# Tuning a nanobody against a bacterial glycosyl transferase family 28 protein

The target, a glycosyl transferase family 28 C-terminal domain-containing protein: MIFVTVGSRNYPFDRLFKRLDALYEDGTLTESMFAQIGTSTYKPKNYDFKEFVSPEEFVELIEKADIVVTHGASGSIMKALNAGKKVIAVTRLEKYGEHINDHQIQNNEAFSSNKYVLMADLELDDLGECFKKIYNGTADIVPWENKDPLAIVKMIDKFIQENW

The starting nanobody: QVQLVESGGGLVQPGGSLRLSCVASGFTFRPFSINVMGWFRQAPGKEREGLSLIIDYPGTITSYSDSVKGRFTISRDNAKNTVYLQMNSLKPEDTAVYYCVAARLTPDDDYVYWGQGTQVTVSS

Predicted starting complex, target first:
Amino acid sequence: MIFVTVGSRNYPFDRLFKRLDALYEDGTLTESMFAQIGTSTYKPKNYDFKEFVSPEEFVELIEKADIVVTHGASGSIMKALNAGKKVIAVTRLEKYGEHINDHQIQNNEAFSSNKYVLMADLELDDLGECFKKIYNGTADIVPWENKDPLAIVKMIDKFIQENW
Amino acid sequence: QVQLVESGGGLVQPGGSLRLSCVASGFTFRPFSINVMGWFRQAPGKEREGLSLIIDYPGTITSYSDSVKGRFTISRDNAKNTVYLQMNSLKPEDTAVYYCVAARLTPDDDYVYWGQGTQVTVSS
């Protein structure tokens, strides 16, 4: 199962959900998906969705998933990684009205440069290829190790410094 | 509304001690998020330096920069929403404005809050 989650902030992420439908329509995706779409106005056609989930539902959906697709919130990414899931990080952009600023770019790049997530292109053009790399076992990602508290500290410290 | 208010700064002689406090009103620890409190400092003409963090991530992680390790101790009182920095064996190079920081990393977004800072001056 694929779990997609974009939080519940009052910013839509419709272009993600449209792109995911296109991947079902072209045959790239065939497995089941559940999407938490938040305040997005586009309604998925090829997969199940809900606007909001409880914290308990969020944990349950993470546990069920083989692949988690999530936006550039560190809390969402870290919870999926701590559950041992393969993560595709997608980026909300200010120019599309998806976030108040572009800080998700730097956040997703921090996880991706350490090979903890597979980061899709900012325009989502390679989202299908991200799924294929995971299915084929060719994704350039490494296990998330919470045994290395220095790595966690460095990422949080850098995030804090960048949000002055 | 989250507000961080530092106290305990001032003038101290080399080798002395100070204890900084930061009250984080409106910043409550939440389940299902990663909660962070800590201390940064900035000396005149220098970049802001991270000193110490307390991170609630499966278990509690405490960290110190090499420049303060063994001399400074961070602690937290969750009932009072307060974080402390005990500073011992102070040196003139510890002279800076000290900032309290709090962060919450959630599935929805990441949030960072800064205090206004408190001056620490170490001189004879």
């Amino acid at each position: 199962m694929i779990f997609v989650t974009v939080g519940s902030r009052n910013y839509p992420f419709d272009r993600l959900f449209k792109r995911l439908d296109a991947l079902y329509e072209d045959g790239t995706l065939t497995e089941s998906m559940f999407a938490q779409i938040g305040t997005s106005t586009y309604k998925p056609k090829n997969y199940d969705f809900k606007e909001f989930v409880s914290p308990e539902e969020f944990v349950e959906l993470i546990e069920k998933a083989d692949i988690v697709v999530t936006h550039g919130a560190s809390g969402s990414i870290m919870k999926a990684l701590n559950a041992g899931k393969k993560v595709i990080a997608v980026t909300r952009l200010e120019k599309y009205g998806e976030h108040i600023n572009d800080h998700q770019i730097q956040n997703n790049e921090a996880f991706s440069s350490n090979k903890y997530v597979l980061m899709a292109d900012l325009e989502l053009d390679d989202l299908g290829e991200c799924f294929k790399k995971i299915y084929n076992g060719t994704a350039d990602i490494v296990p998330w190790e919470n045994k290395d508290p220095l790595a966690i500290v460095k990422m949080i410290d850098k995030f804090i410094q960048e949000n002055w | 509304q989250v507000q961080l208010v530092e106290s305990g700064g001032g003038l101290v002689q080399p080798g002395g001690s100070l204890r900084l406090s930061c009250v984080a009103s409106g910043f409550t620890f939440r389940p299902f998020s990663i909660n962070v409190m800590g201390w940064f400092r900035q000396a005149p003409g220098k970049e802001r330096e991270g000193l110490s963090l307390i991170i609630d991530y499966p278990g509690t992680i405490t960290s110190y920069s090499d420049s303060v390790k063994g001399r400074f101790t961070i602690s937290r009182d969750n009932a009072k929403n307060t974080v402390y920095l005990q500073m011992n064996s102070l040196k003139p190079e510890d002279t800076a404005v000290y900032y309290c920081v709090a962060a919450r990393l959630t599935p929805d977004d990441d949030y960072v809050y800064w205090g206004q800072g408190t001056q620490v001056t170490v001189s004879s």

The site is mostly helical. The binder's CDR1 lies near target Pro55, Val59 and Met78, while CDR2 and the framework follow the target's C-terminal helix, including Ile156 and Ile160. CDR3 reaches from that helix to target Ser74 and Arg9.

All structures and binding changes here are computed predictions, not experimental observations. Numbering is sequential along each chain, with no antibody scheme. Each round is compared with the parent sequence, meaning the best design so far.

## CDR2 and the CDR3 aspartates

Round 1 tries Tyr57Ile in CDR2. The tyrosine rests against target Met78, Asn82 and Ile152 and hydrogen-bonds to Asn82 and Trp144. The mutation is predicted to be harmless but brings no gain, so the parent stays. Isoleucine keeps only the contact with target Ile152, suggesting that those hydrogen bonds add little net benefit.

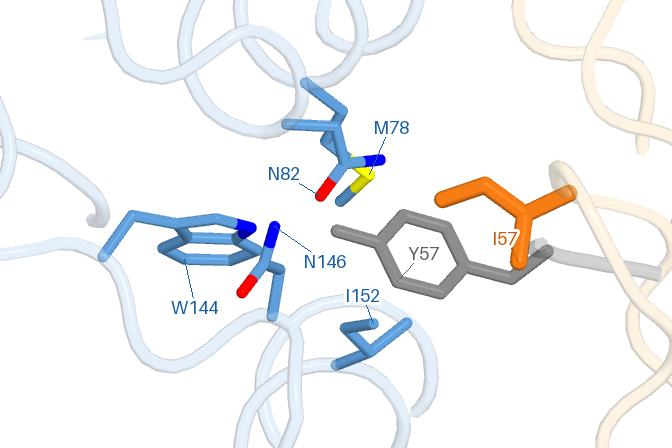
Tyr57Ile, with the old side chain gray, the new one orange, and target residues including Met78, Asn82 and Ile152 blue. Each close-up shows one of several predicted models, with close polar atoms joined by dashes; a bond that most other predictions lack is treated as absent in the text.

Round 2 is Asp110Trp+Tyr111Glu in CDR3. Asp110 touches target Ala73, Ser74 and Phe159 and hydrogen-bonds to Ser74 and Asn107, while Tyr111 only grazes target Arg9 and Phe159. The calculation strongly disfavors the pair. No reliable bound structure emerges, and this round alone cannot separate the two mutations.

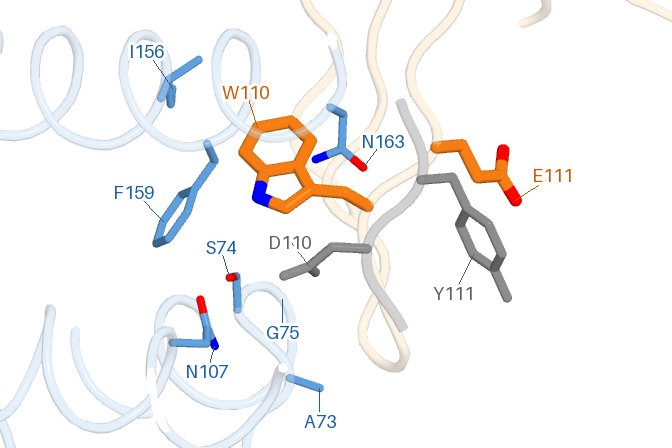
Asp110Trp+Tyr111Glu near target Ser74, Asn107 and Phe159.

Round 3 makes Asp110Trp alone, replacing the same partner of target Ser74 and Asn107. It ranks far lower, again without a dependable placement, so this mutation is damaging enough by itself. A bulky indole probably cannot fit where a small carboxylate accepts hydrogen bonds.

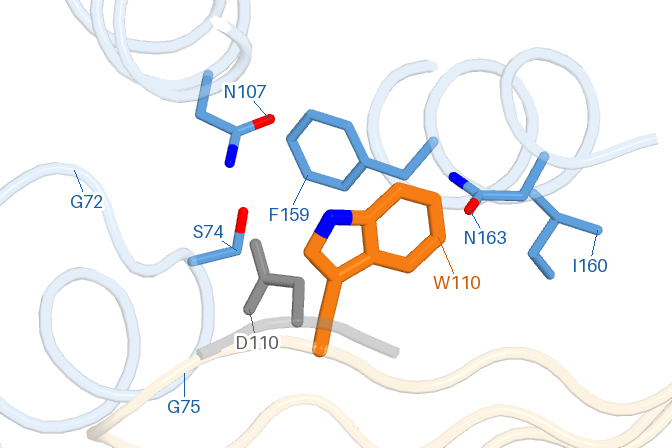
Asp110Trp beside target Ser74, Gly75 and Asn107.

Round 4 brings Leu53Lys+Ala103Leu. In CDR2, Leu53 meets target Asp157; in CDR3, Ala103 meets target Ile160. The design ranks about level and is not adopted. Lys53 forms a salt bridge with target Asp157 and Leu103 adds target Phe159, but other contacts disappear, including binder Leu105 against target Met78. Gains and losses may cancel.

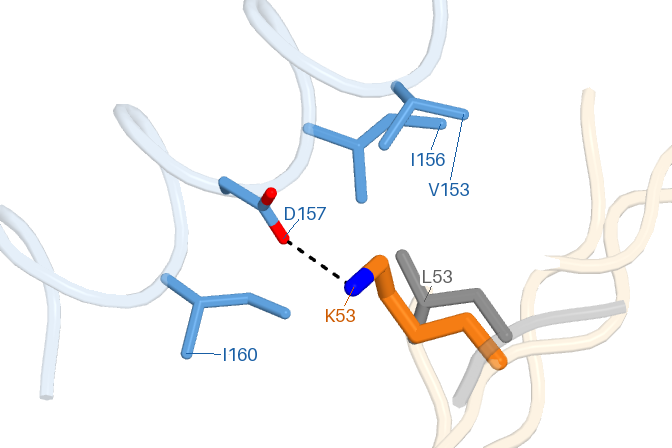
Leu53Lys with target Val153, Ile156 and Asp157.

Round 5, Asp110Asn+Tyr111Arg, changes the aspartate bonded to target Ser74 and Asn107 along with its lightly engaged neighbor. This is predicted to be very harmful, and the complex cannot be modelled with confidence. Asparagine is about the size of aspartate, so charge may matter, although Arg111 could also be responsible.

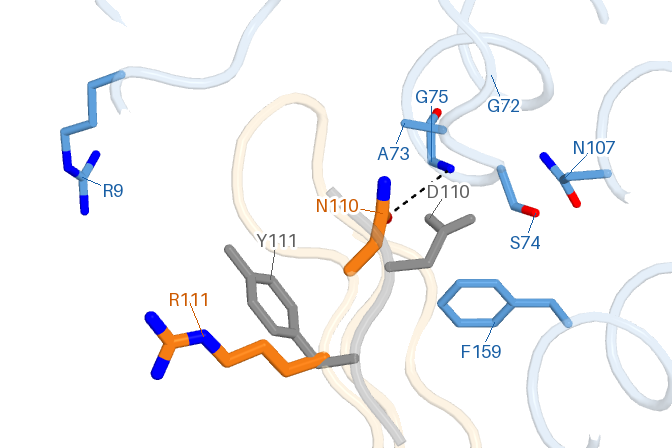
Asp110Asn+Tyr111Arg near target Arg9, Ser74 and Asn107.

Round 6 tests Asp109Gln, where the aspartate makes a salt bridge with target Arg9 and a hydrogen bond to target His99. The ranking hardly moves, and Asp109 stays. Glutamine still lies against target Arg9 and hydrogen-bonds to it, which may compensate for the missing charge.

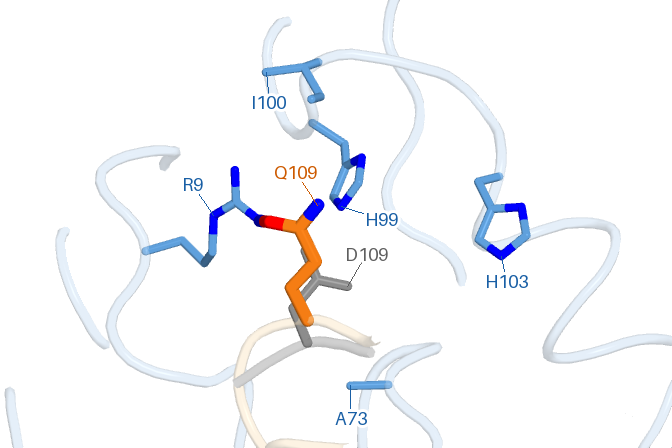
Asp109Gln beside target Arg9 and His99.

## The middle of CDR3 and the CDR1 edge

In round 7, Leu105Thr replaces a CDR3 side chain nestled among target Ser74, Met78, Ile156 and Phe159. The calculation disfavors it. Threonine retains target Ser74 and Phe159 but loses Met78 and Ile156, so it is probably too short and polar for this hydrophobic patch.

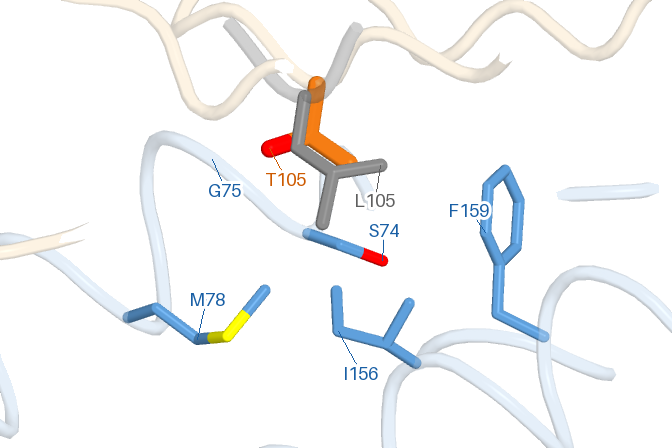
Leu105Thr among target Ser74, Met78, Ile156 and Phe159.

Round 8 moves to CDR1 with Pro31Ile+Phe32Asp. Pro31 has no lasting contact, and Phe32 leans on target Pro55 and Val59. The pair ranks higher and becomes the parent sequence. Ile31 now covers target Pro55, Glu56 and Val59, with a backbone hydrogen bond to target Lys79, while Asp32 sits against target Pro55 and Phe58. Binder Thr106 also gains a backbone hydrogen bond with target Gly75, though some other CDR3 contacts fade. The loop may seat better, but neither mutation can be credited alone.

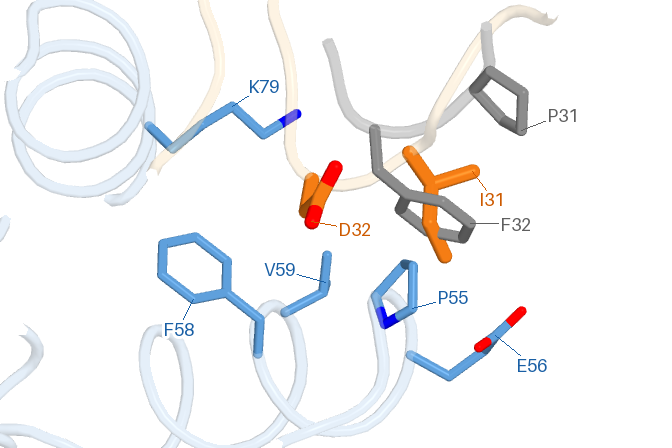
Pro31Ile+Phe32Asp with target Pro55, Phe58, Val59 and Lys79.

Round 9 makes Phe29Tyr at a CDR1 position with no persistent target partner. It is predicted to be harmless, leaving the parent unchanged. Tyrosine does not engage the target either, so its hydroxyl presumably has nothing to add.

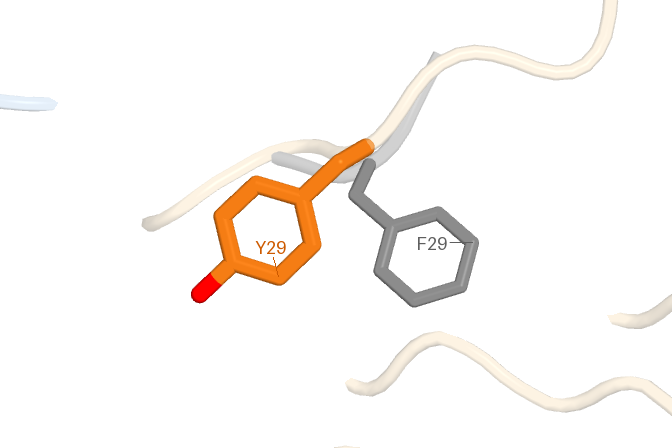
Phe29Tyr, with no target residue close enough to draw.

Round 10 is Ile31Pro+Ser33Gly. Ile31 contacts target Pro55, Glu56 and Val59, whereas Ser33 just brushes target Lys79. This design ranks lower. Proline keeps target Pro55 and the backbone bond to Lys79, but loses Glu56 and Val59. That fits a useful packing role for isoleucine, though glycine may also loosen the loop.

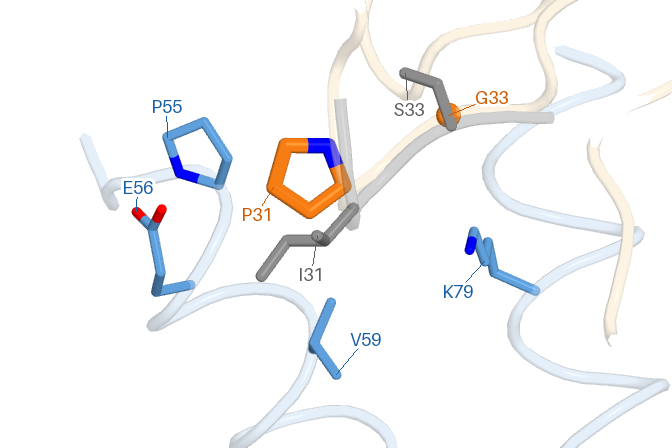
Ile31Pro+Ser33Gly near target Pro55, Glu56, Val59 and Lys79.

## CDR3 along the target's C-terminal helix

Round 11 tries Val112Ala, where valine touches target Phe159 and Asn163. The calculation strongly favors it, and it joins the parent sequence. Alanine keeps only target Phe159. Elsewhere, binder Phe40 reaches target Trp164, the backbone of binder Arg48 bonds to target Gln161, and binder Leu53 shifts from target Asp157 to Ile156. A smaller side chain plausibly lets the framework settle against the end of the helix.

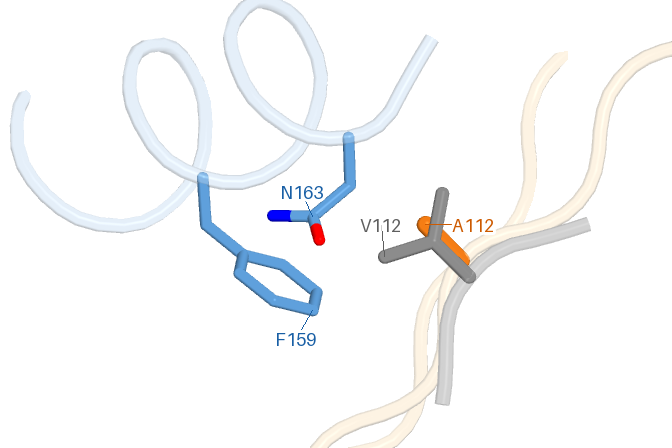
Val112Ala beside target Phe159 and Asn163.

Round 12 combines Ala103Leu+Leu105Ala. In the parent, Ala103 contacts target Ile160, and Leu105 spans target Met78 and Ile156. The swap is predicted to be very harmful. Leu103 picks up target Ile156, but Ala105 reaches only target Ser74. Given rounds 4 and 7, losing Leu105 is the likelier cause, although those rounds use an earlier parent.

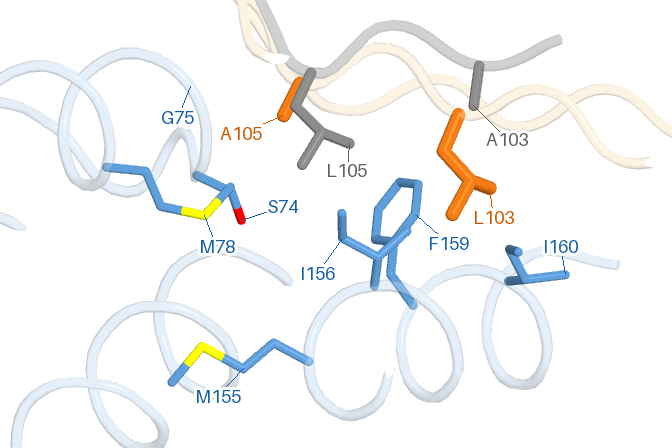
Ala103Leu+Leu105Ala among target Met78, Ile156 and Ile160.

In round 13, Ile31Glu+Leu105Val alters the residue lying on target Pro55 and Val59 and the one bridging target Met78 and Ile156. The result ranks far lower. Glu31 puts a negative charge near target Glu56, and Val105 touches only target Ser74. Repulsion and lost hydrophobic contact may both contribute.

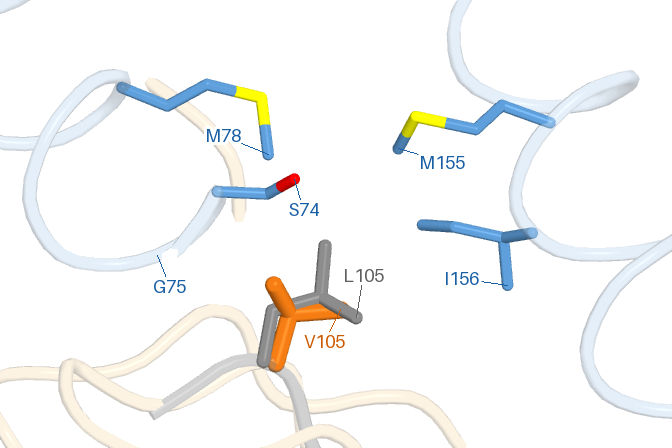
Leu105Val with target Ser74, Met78 and Ile156.

Round 14 tests Ala103Glu, replacing the methyl group that faces target Ile160. It is heavily disfavored by the calculation. Glutamate lies against target Phe159 and Ile160 without a salt bridge. Since leucine is tolerated here in round 4, burying a charge seems a better explanation than size alone.

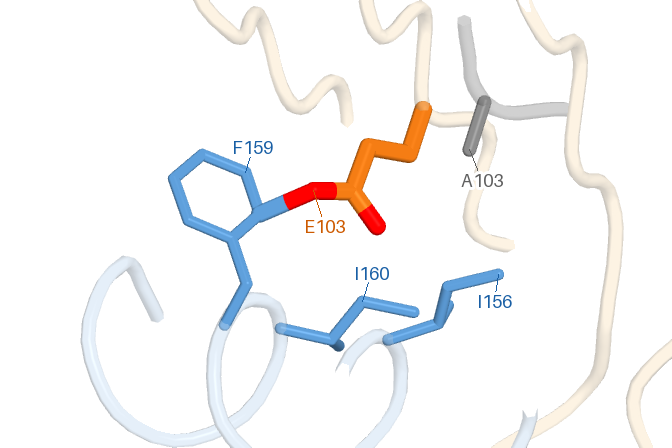
Ala103Glu near target Ile156, Phe159 and Ile160.

Round 15 is Ser33Gly+Ala112Val. Ser33 skims target Lys79, and Ala112 rests on target Phe159. The pair ranks much lower. Gly33 has no stable contact, while Val112 touches target Phe159, Ile160 and Asn163, and binder Arg48 loses its backbone bond to target Gln161. Glycine may share the blame, but this mirrors round 11 and suggests that valine's extra contacts amount to crowding.

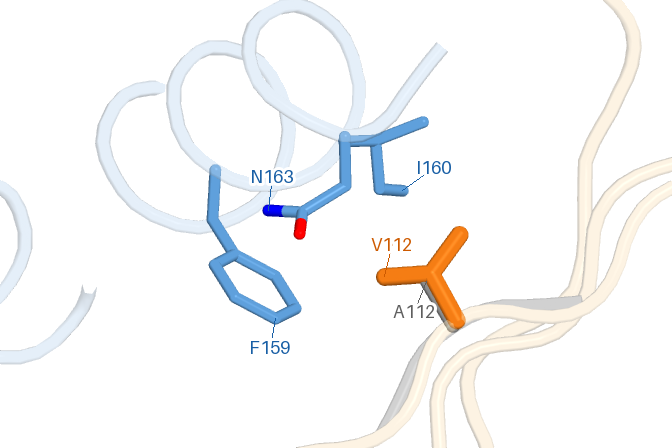
Ala112Val by target Phe159, Ile160 and Asn163, with the old binder laid onto the new pose.

## Acidic residues in CDR1 and CDR3

Round 16 makes Asp32Met+Asp109Phe. Asp32 adjoins target Pro55 and Phe58, and Asp109 pairs with target Arg9. The calculation strongly disfavors the combination. Both replacements keep those neighbors, but the salt bridge disappears and CDR2 loses some contacts. Removing a polar partner for target Arg9 could explain why this differs from Asp109Gln, though a cost from Met32 cannot be excluded.

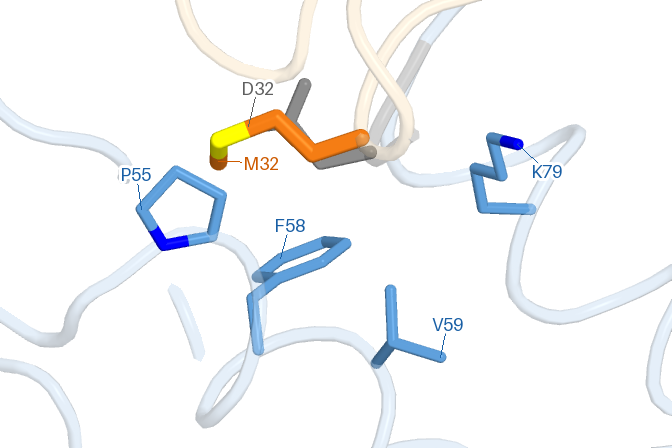
Asp32Met beside target Pro55 and Phe58.

## What this target wants

The best design carries Pro31Ile+Phe32Asp+Val112Ala. It ranks far higher than the start, and its interface is predicted with confidence.

Its sequence: QVQLVESGGGLVQPGGSLRLSCVASGFTFRIDSINVMGWFRQAPGKEREGLSLIIDYPGTITSYSDSVKGRFTISRDNAKNTVYLQMNSLKPEDTAVYYCVAARLTPDDDYAYWGQGTQVTVSS

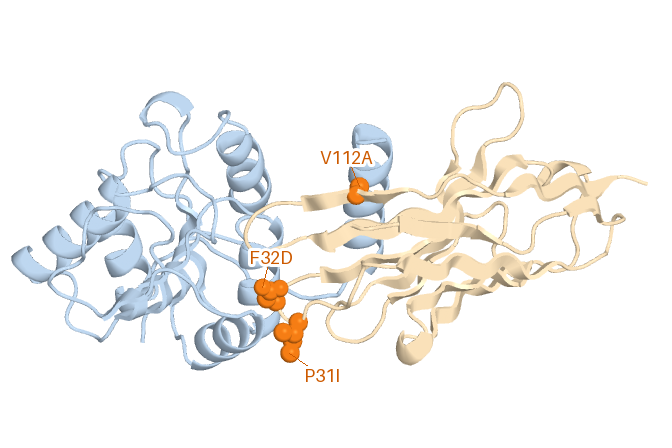
The whole final complex, with the target pale blue, the binder pale orange and Pro31Ile+Phe32Asp+Val112Ala as orange spheres.

The predictions favor a close hydrophobic fit along the target's C-terminal helix. On the binder, that means a leucine at 105 to reach target Met78 and Ile156, a nonpolar residue at 103 against target Ile160, and a small alanine at 112 beside target Phe159. They also favor keeping Asp110 by target Ser74, a polar partner at 109 for target Arg9, and Ile31 together with Asp32 over target Pro55.

Binder positions 29 and 57 appear more forgiving, at least for the substitutions tried. The calculations argue against shortening 105, charging 103, or adding bulk at 110 or 112. Less certainly, they also discourage an acid at 31, next to target Glu56.